Mutating an antibody against a bacterial nitroreductase family protein

The target was a bacterial nitroreductase/quinone reductase family protein.

Target sequence: MSAEPKYLYLITTGRRSGRPRRIEIWFTRHDGRYYLVAEHGSKAQWVQNLLADPAVRVRVGSRRFRGLARVVDRRGERSLVGVIRKLSEAKYGWGDGLVVEITPPRRAHPAR

Starting antibody Fv, with heavy and light chains each numbered sequentially: VH: QVQLVQSGAEVKKPGSSVKVSCKASGGSKRSFVISWVRQAPGQGLEYLGEVFVHFGETNYNKKFKGRVTITADKSTSTAYMELSSLRSEDTAVYYCARDGVSQVNPGNKFAYWGQGTMVTVSS VL: DVVMTQSPLSLPVTLGQPASISCRSSQSLDDGDNPYKLNWFQQRPGQSPRRLIYKVSDRDSGVPDRFSGSGSGTDFTLKISRVEAEDVGVYYCMQDTKMPATFGQGTKLEIK

Structure prediction before any mutation:
Amino acid sequence: MSAEPKYLYLITTGRRSGRPRRIEIWFTRHDGRYYLVAEHGSKAQWVQNLLADPAVRVRVGSRRFRGLARVVDRRGERSLVGVIRKLSEAKYGWGDGLVVEITPPRRAHPAR
Amino acid sequence: QVQLVQSGAEVKKPGSSVKVSCKASGGSKRSFVISWVRQAPGQGLEYLGEVFVHFGETNYNKKFKGRVTITADKSTSTAYMELSSLRSEDTAVYYCARDGVSQVNPGNKFAYWGQGTMVTVSS
Amino acid sequence: DVVMTQSPLSLPVTLGQPASISCRSSQSLDDGDNPYKLNWFQQRPGQSPRRLIYKVSDRDSGVPDRFSGSGSGTDFTLKISRVEAEDVGVYYCMQDTKMPATFGQGTKLEIK
Repeated sequence: MSAEPKYLYLITTGRRSGRPRRIEIWFTRHDGRYYLVAEHGSKAQWVQNLLADPAVRVRVGSRRFRGLARVVDRRGERSLVGVIRKLSEAKYGWGDGLVVEITPPRRAHPAR
Repeated sequence: QVQLVQSGAEVKKPGSSVKVSCKASGGSKRSFVISWVRQAPGQGLEYLGEVFVHFGETNYNKKFKGRVTITADKSTSTAYMELSSLRSEDTAVYYCARDGVSQVNPGNKFAYWGQGTMVTVSS
Repeated sequence: DVVMTQSPLSLPVTLGQPASISCRSSQSLDDGDNPYKLNWFQQRPGQSPRRLIYKVSDRDSGVPDRFSGSGSGTDFTLKISRVEAEDVGVYYCMQDTKMPATFGQGTKLEIK
């Protein structure tokens, strides 16, 4: 992988309309997963959408996949939250927000 | 409030170079993009290129690749555009523009504009 | 490069009447995964351009609601519901979906 893409494209399912909602957003990678940081926490519409339906579609560079999104538990996963916030701070100059994890699917390879 | 202040007007001879600065103020240390656009007298707008100030990465309109160099100094929030091998048709007002500060839909470019820098190329 | 074609190039309008400016791209701006990056700018005489509309229809802060944008694919429209004297200037559409960003030729709006 030559250069990390600057942005991730996220499609959530609108919680009221059922329609796809697309955003372009800052992201980081860690341990085979993708992380987003929500400045407005759970008030953000895209966060509310993935809380209602965690199945999301993602594009990052040439990679496209369906994934599962979750809000990372800031109390139970302090180390992970700290790592992601630091990664986002390093990449974009900011990382102080609610951490959202996107797990890509597994295929013919061993489950994890 | 975001402000973009550009360096002053310049008169140049053909074959020389010009370097225009664009200082962004009123923003945070967060990532932003500075784009460069020019407007010849009585003409429309033409995109030159951009720099991702925090990343240092650039994109150029290939029409100008080889003659335009865009750089940034993130410690001062300043971008620079240098155009070399100047010709009379390079006479224009040169604008810088900055994206809106947003983690969501950061491709929100050209939200704030500098005052413009007149560059006149004449013998 | 994507060619943006505006119509009309000259638009004399009576005060209080509506105005409509068309912008057509030589290629579809529909990326499937991304929001459209179709913008509208106003340039008053002797001033820098000012963004009015981004993402086809999103109005910038401080832009009066008499300005509206619409469109998809290759066809986009800026509407002014009731033209005021302060609206005199040149209007540009611009796409930023495909590199390099490209502008329309401009539409000069005048009060007749």

All structures and binding effects described here came from computation rather than experiment.

The first trial was heavy V104I, at a CDR-H3 valine that lay against target Ile23, Ile25 and Trp46. Once the mutation was made, the predicted interaction was essentially preserved. Isoleucine met the same residues, so its extra carbon apparently added little, and valine stayed.

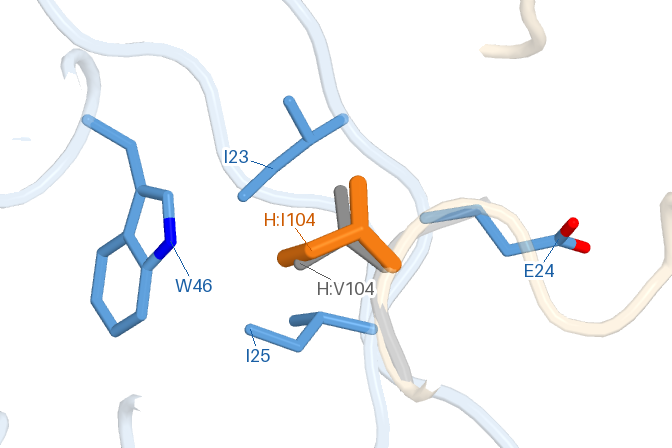
Heavy V104I, with the old side chain gray, the new one orange, and target Ile23, Glu24, Ile25 and Trp46 blue. Dashes in these pictures mark polar contacts in a single prediction; the discussion ignores those that don't recur across predictions.

The next trial was heavy V104D + light G32F, changing that same valine and a CDR-L1 glycine whose backbone hydrogen-bonded to target Arg22. This variant was predicted to bind more tightly than the start and became the best design so far. Heavy Asp104 left target Ile23 but kept Ile25 and Trp46, adding a hydrogen bond to the tryptophan. Light Phe32 rested against target Ile11, Arg22 and Arg59. The polar pairing, the added aromatic surface or both may have outweighed hydrogen bonds lost at heavy Gln103 and Asn105.

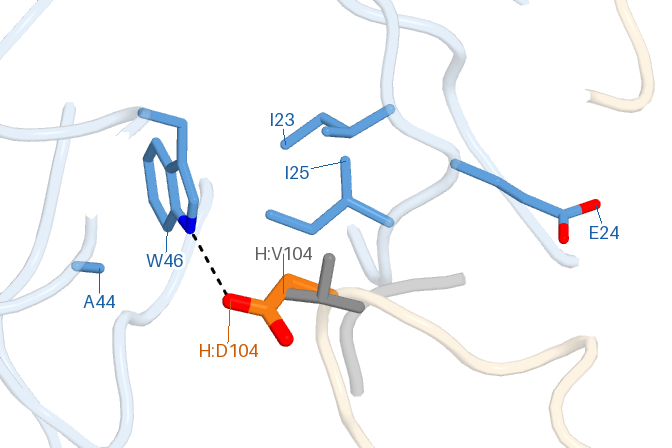
Heavy V104D among target Ile23, Ile25, Ala44 and Trp46.

Heavy N105Y replaced an asparagine that now only grazed target Glu24. The prediction placed it below the best design so far. Tyrosine likewise just brushed Glu24, suggesting that it added bulk without finding a partner, and it was dropped.

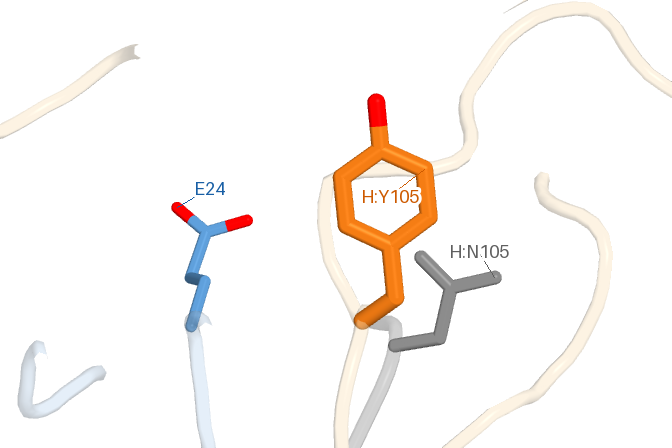
Heavy N105Y beside target Glu24.

Heavy F52W + light D33G altered a CDR-H2 phenylalanine touching target Lys6 and an aspartate that had a salt bridge to target Arg59 and a backbone hydrogen bond to Tyr9. The pair was predicted to reduce affinity sharply and was discarded. No reliable bound structure emerged, so contacts could not explain the loss or assign it to either mutation.

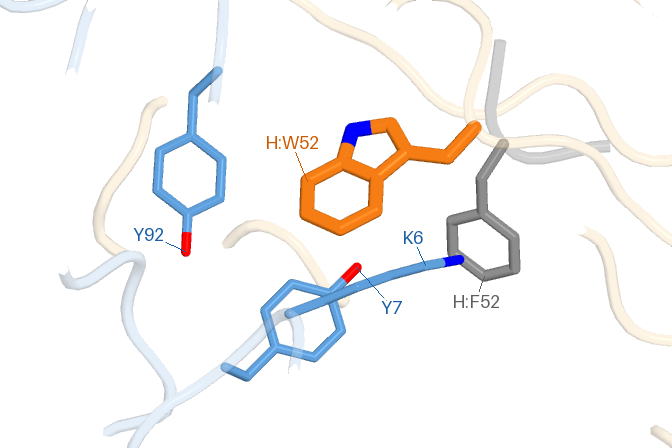
Heavy F52W with target Lys6, Tyr7 and Tyr92.

Heavy F52Q + light D33L revisited the same residues and their contacts. The model suggested lower affinity than before, and neither mutation was kept. Glutamine only skimmed target Lys6 and Tyr7, while leucine lay against target Tyr9 and Arg59 without the salt bridge or hydrogen bond. Losing either the ring or the charge could have been responsible.

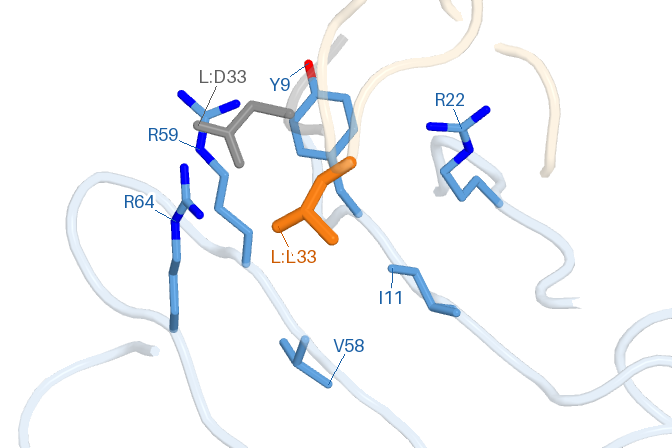
Light D33L near target Tyr9, Arg22, Arg59 and Arg64, with the old binder overlaid on the new pose.

Heavy F55V shortened a CDR-H2 side chain nestled against target Lys6, Lys91 and Tyr92. With valine in place, the modelled interaction was severely undermined. Valine reached only Lys91, and heavy Glu57 lost its salt bridge to target Lys6. Heavy Glu50 took over that pairing and heavy Phe52 met target Tyr92, but such adjustments apparently could not replace the broad ring. Phenylalanine stayed.

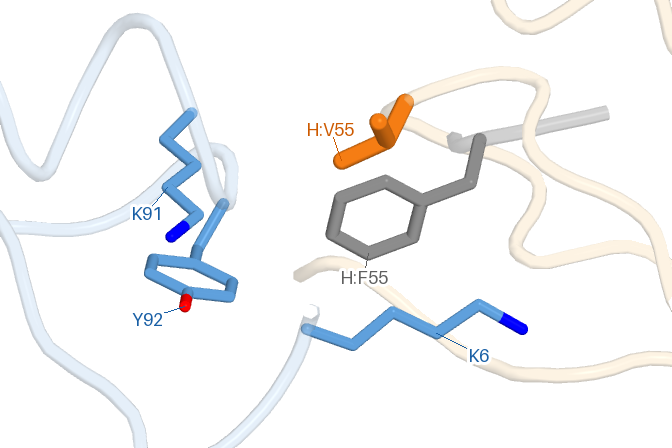
Heavy F55V with target Lys6, Lys91 and Tyr92.

Heavy R30K + light D33R changed a CDR-H1 arginine that lay against target Trp26 and Trp94 and formed a salt bridge with Glu39, along with the aspartate paired with target Arg59. This variant was expected to bind far less tightly and was set aside. Heavy Lys30 merely grazed target Tyr92 and Gly93, although heavy Lys29 picked up the arginine's partners. Light Arg33 brought a positive charge next to target Arg59. Repulsion was a plausible cause, but the two effects were not separated.

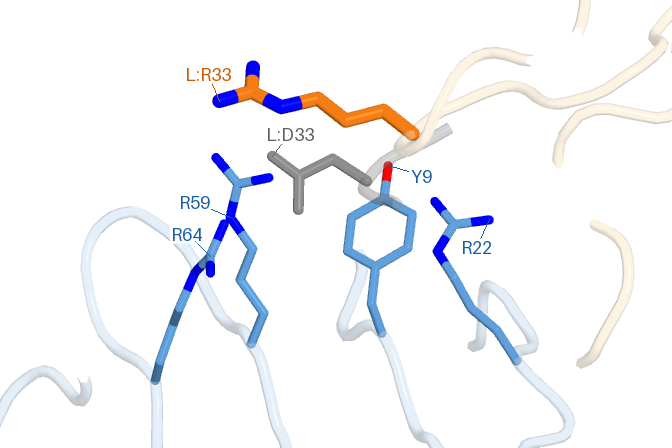
Light D33R among target Tyr9, Arg22, Arg59 and Arg64.

Light N34I replaced an asparagine in faint contact with target Tyr9 and Glu24. The computed outcome was essentially no change in binding, so asparagine remained. Isoleucine settled against target Tyr9 and Arg59, and nearby light chain aspartates gained salt bridges, but light Phe32 lost its packing. The gains and losses may have cancelled.

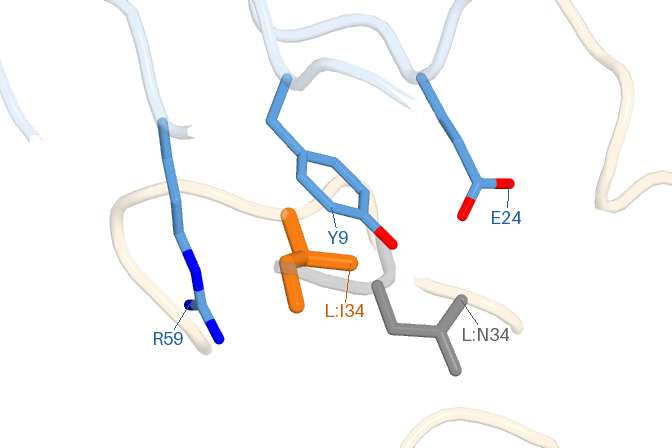
Light N34I with target Tyr9, Glu24 and Arg59.

Heavy P106H swapped out a CDR-H3 proline tucked against target Tyr7, Glu24 and Trp26. Predicted binding fell far below that of the best design so far, and proline was retained. The complex was too uncertain to read contacts from, though histidine may have been too large for the site or freed a loop that proline held in shape.

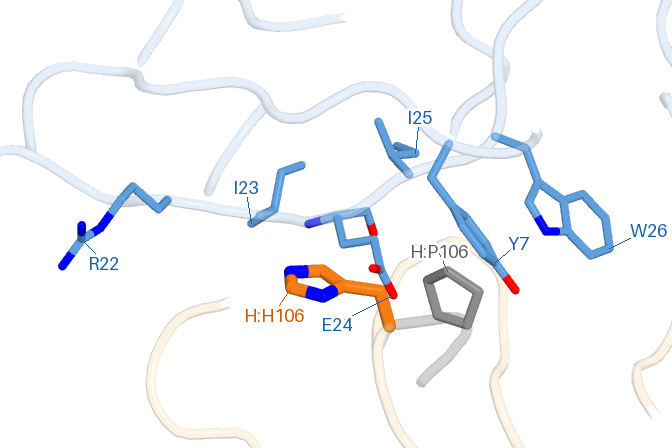
Heavy P106H near target Tyr7, Glu24, Ile25 and Trp26.

Heavy Q103P changed a glutamine that shared a backbone hydrogen bond with target Trp26 and touched Trp26, Ala38, Glu39 and Trp94. It was predicted to enhance affinity and was carried forward. Proline kept all of these contacts except Ala38, while light Phe32 slipped off target Arg59. No new contact explained the gain, but proline may have stiffened the loop in its bound shape.

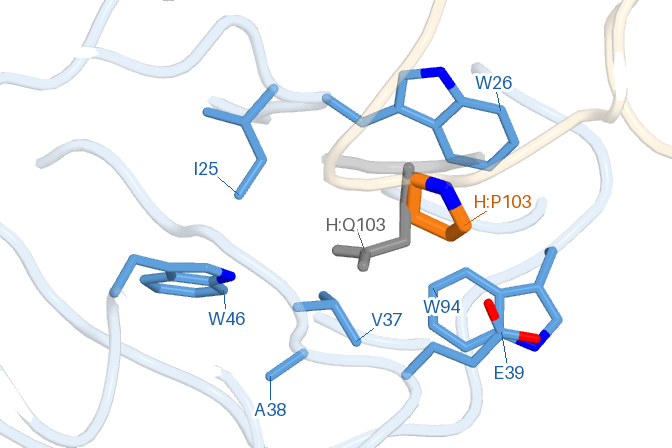
Heavy Q103P with target Trp26, Ala38, Glu39 and Trp94.

Heavy R30Y returned to the arginine that engaged target Trp26, Trp94 and Glu39. The model put affinity much lower than before, so arginine stayed. Tyrosine still met both tryptophans but offered Glu39 a hydrogen bond in place of a salt bridge. Since lysine had not held these contacts in the earlier pair, the site probably suited arginine's combination of charge, reach and flat tip.

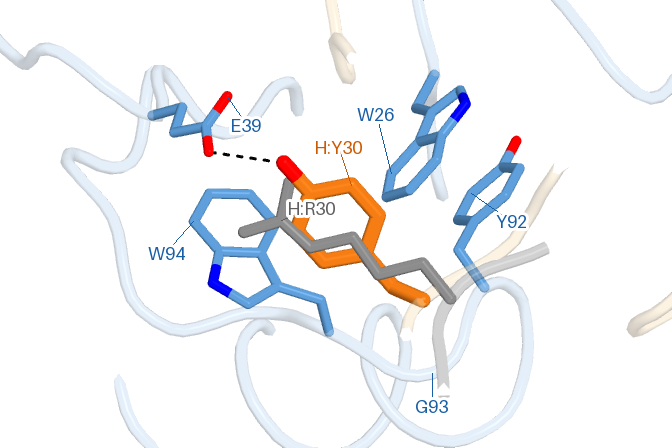
Heavy R30Y beside target Trp26, Glu39 and Trp94.

Heavy F55V + heavy P103L replaced the phenylalanine, now against target Lys6 and Tyr92, and the new proline against target Trp26, Glu39 and Trp94. Once both were made, the predicted interaction was greatly weakened, and the pair was dropped. There was no dependable structure to inspect. F55V had already been costly alone, so leucine's share remained unknown.

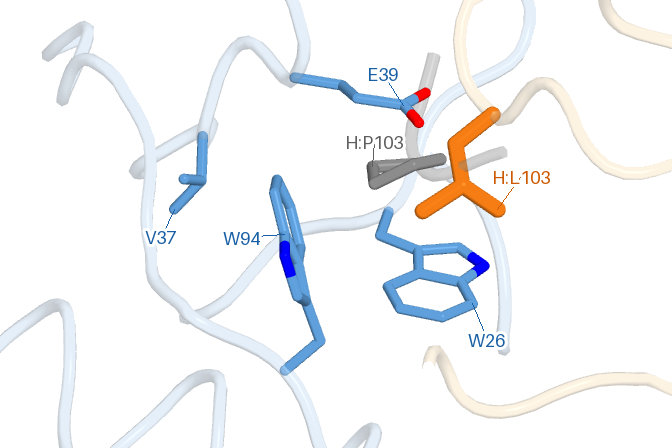
Heavy P103L with target Trp26, Val37, Glu39 and Trp94.

Light Y36I changed a tyrosine that just reached target Arg22. Taken alone, it was expected to bind about as tightly as the best design so far and was not adopted. Isoleucine made no lasting target contact, suggesting that the tyrosine's touch had mattered little.

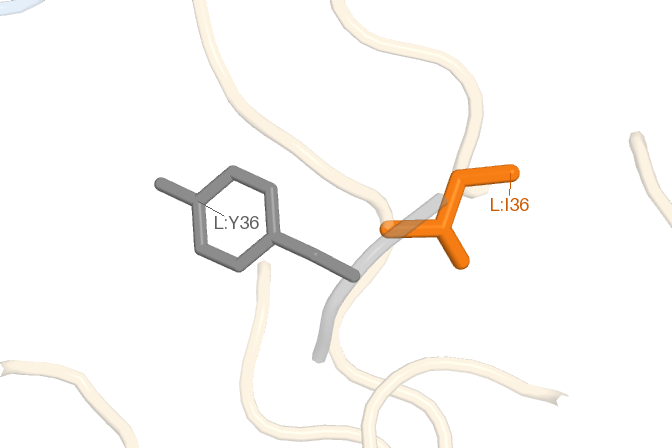
Light Y36I, with the old binder overlaid on the new pose and no target residue close enough to draw.

Light N34K + light Y36I combined that tyrosine replacement with a mutation at an asparagine that by now had no consistent target contact. The computed outcome was an improvement in binding, and both were kept. Light Lys34 leaned on target Tyr9, while light Ile36 still found no steady partner. Light Phe32 gained a backbone hydrogen bond to target Arg57 and contact with Arg64, and light Asp33 gained a salt bridge to target Arg57. Because Y36I alone had been neutral, lysine probably drove the gain by resettling the loop, though it may have needed the isoleucine nearby.

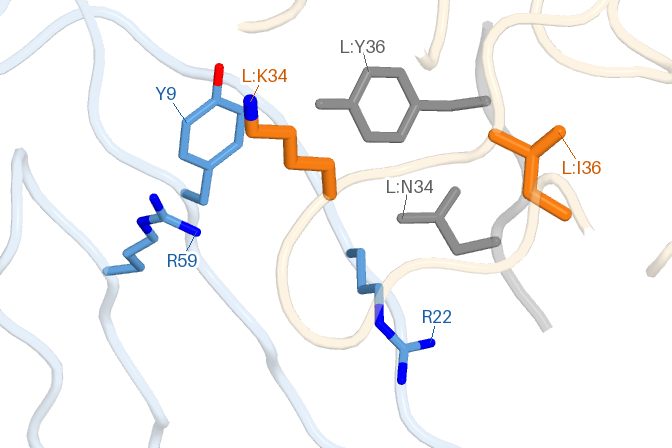
Light N34K + light Y36I with target Tyr9, Arg22 and Arg59, the old binder overlaid on the new pose.

The best design overall carried heavy Q103P + V104D and light G32F + N34K + Y36I, and was predicted to bind far better than the start.

Final sequence: VH: QVQLVQSGAEVKKPGSSVKVSCKASGGSKRSFVISWVRQAPGQGLEYLGEVFVHFGETNYNKKFKGRVTITADKSTSTAYMELSSLRSEDTAVYYCARDGVSPDNPGNKFAYWGQGTMVTVSS VL: DVVMTQSPLSLPVTLGQPASISCRSSQSLDDFDKPIKLNWFQQRPGQSPRRLIYKVSDRDSGVPDRFSGSGSGTDFTLKISRVEAEDVGVYYCMQDTKMPATFGQGTKLEIK

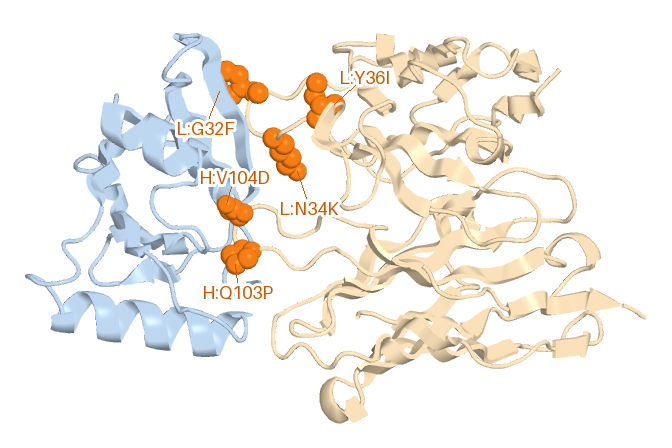
The final complex, with the target pale blue, the binder pale orange and the side chains that differ from the start as orange spheres.

On the heavy chain, the predictions favored arginine at position 30, pairing with target Glu39 beside Trp26 and Trp94, and a broad ring at 55 against target Lys6, Lys91 and Tyr92. In CDR-H3 they favored prolines at 103 and 106, both touching target Trp26. Heavy Asp104, hydrogen-bonding to target Trp46, and aromatic light Phe32 were supported only as a pair.

On the light chain, the predictions favored lysine at 34 against target Tyr9, alongside a tolerant position 36. They also pointed to an acid at 33 facing target Arg57, Arg59 and Arg64, although that residue, like heavy Phe52, was only changed in combination. They argued against removing the charge at heavy 30, shrinking heavy 55, putting histidine at heavy 106 and, less certainly, placing a positive charge at light 33.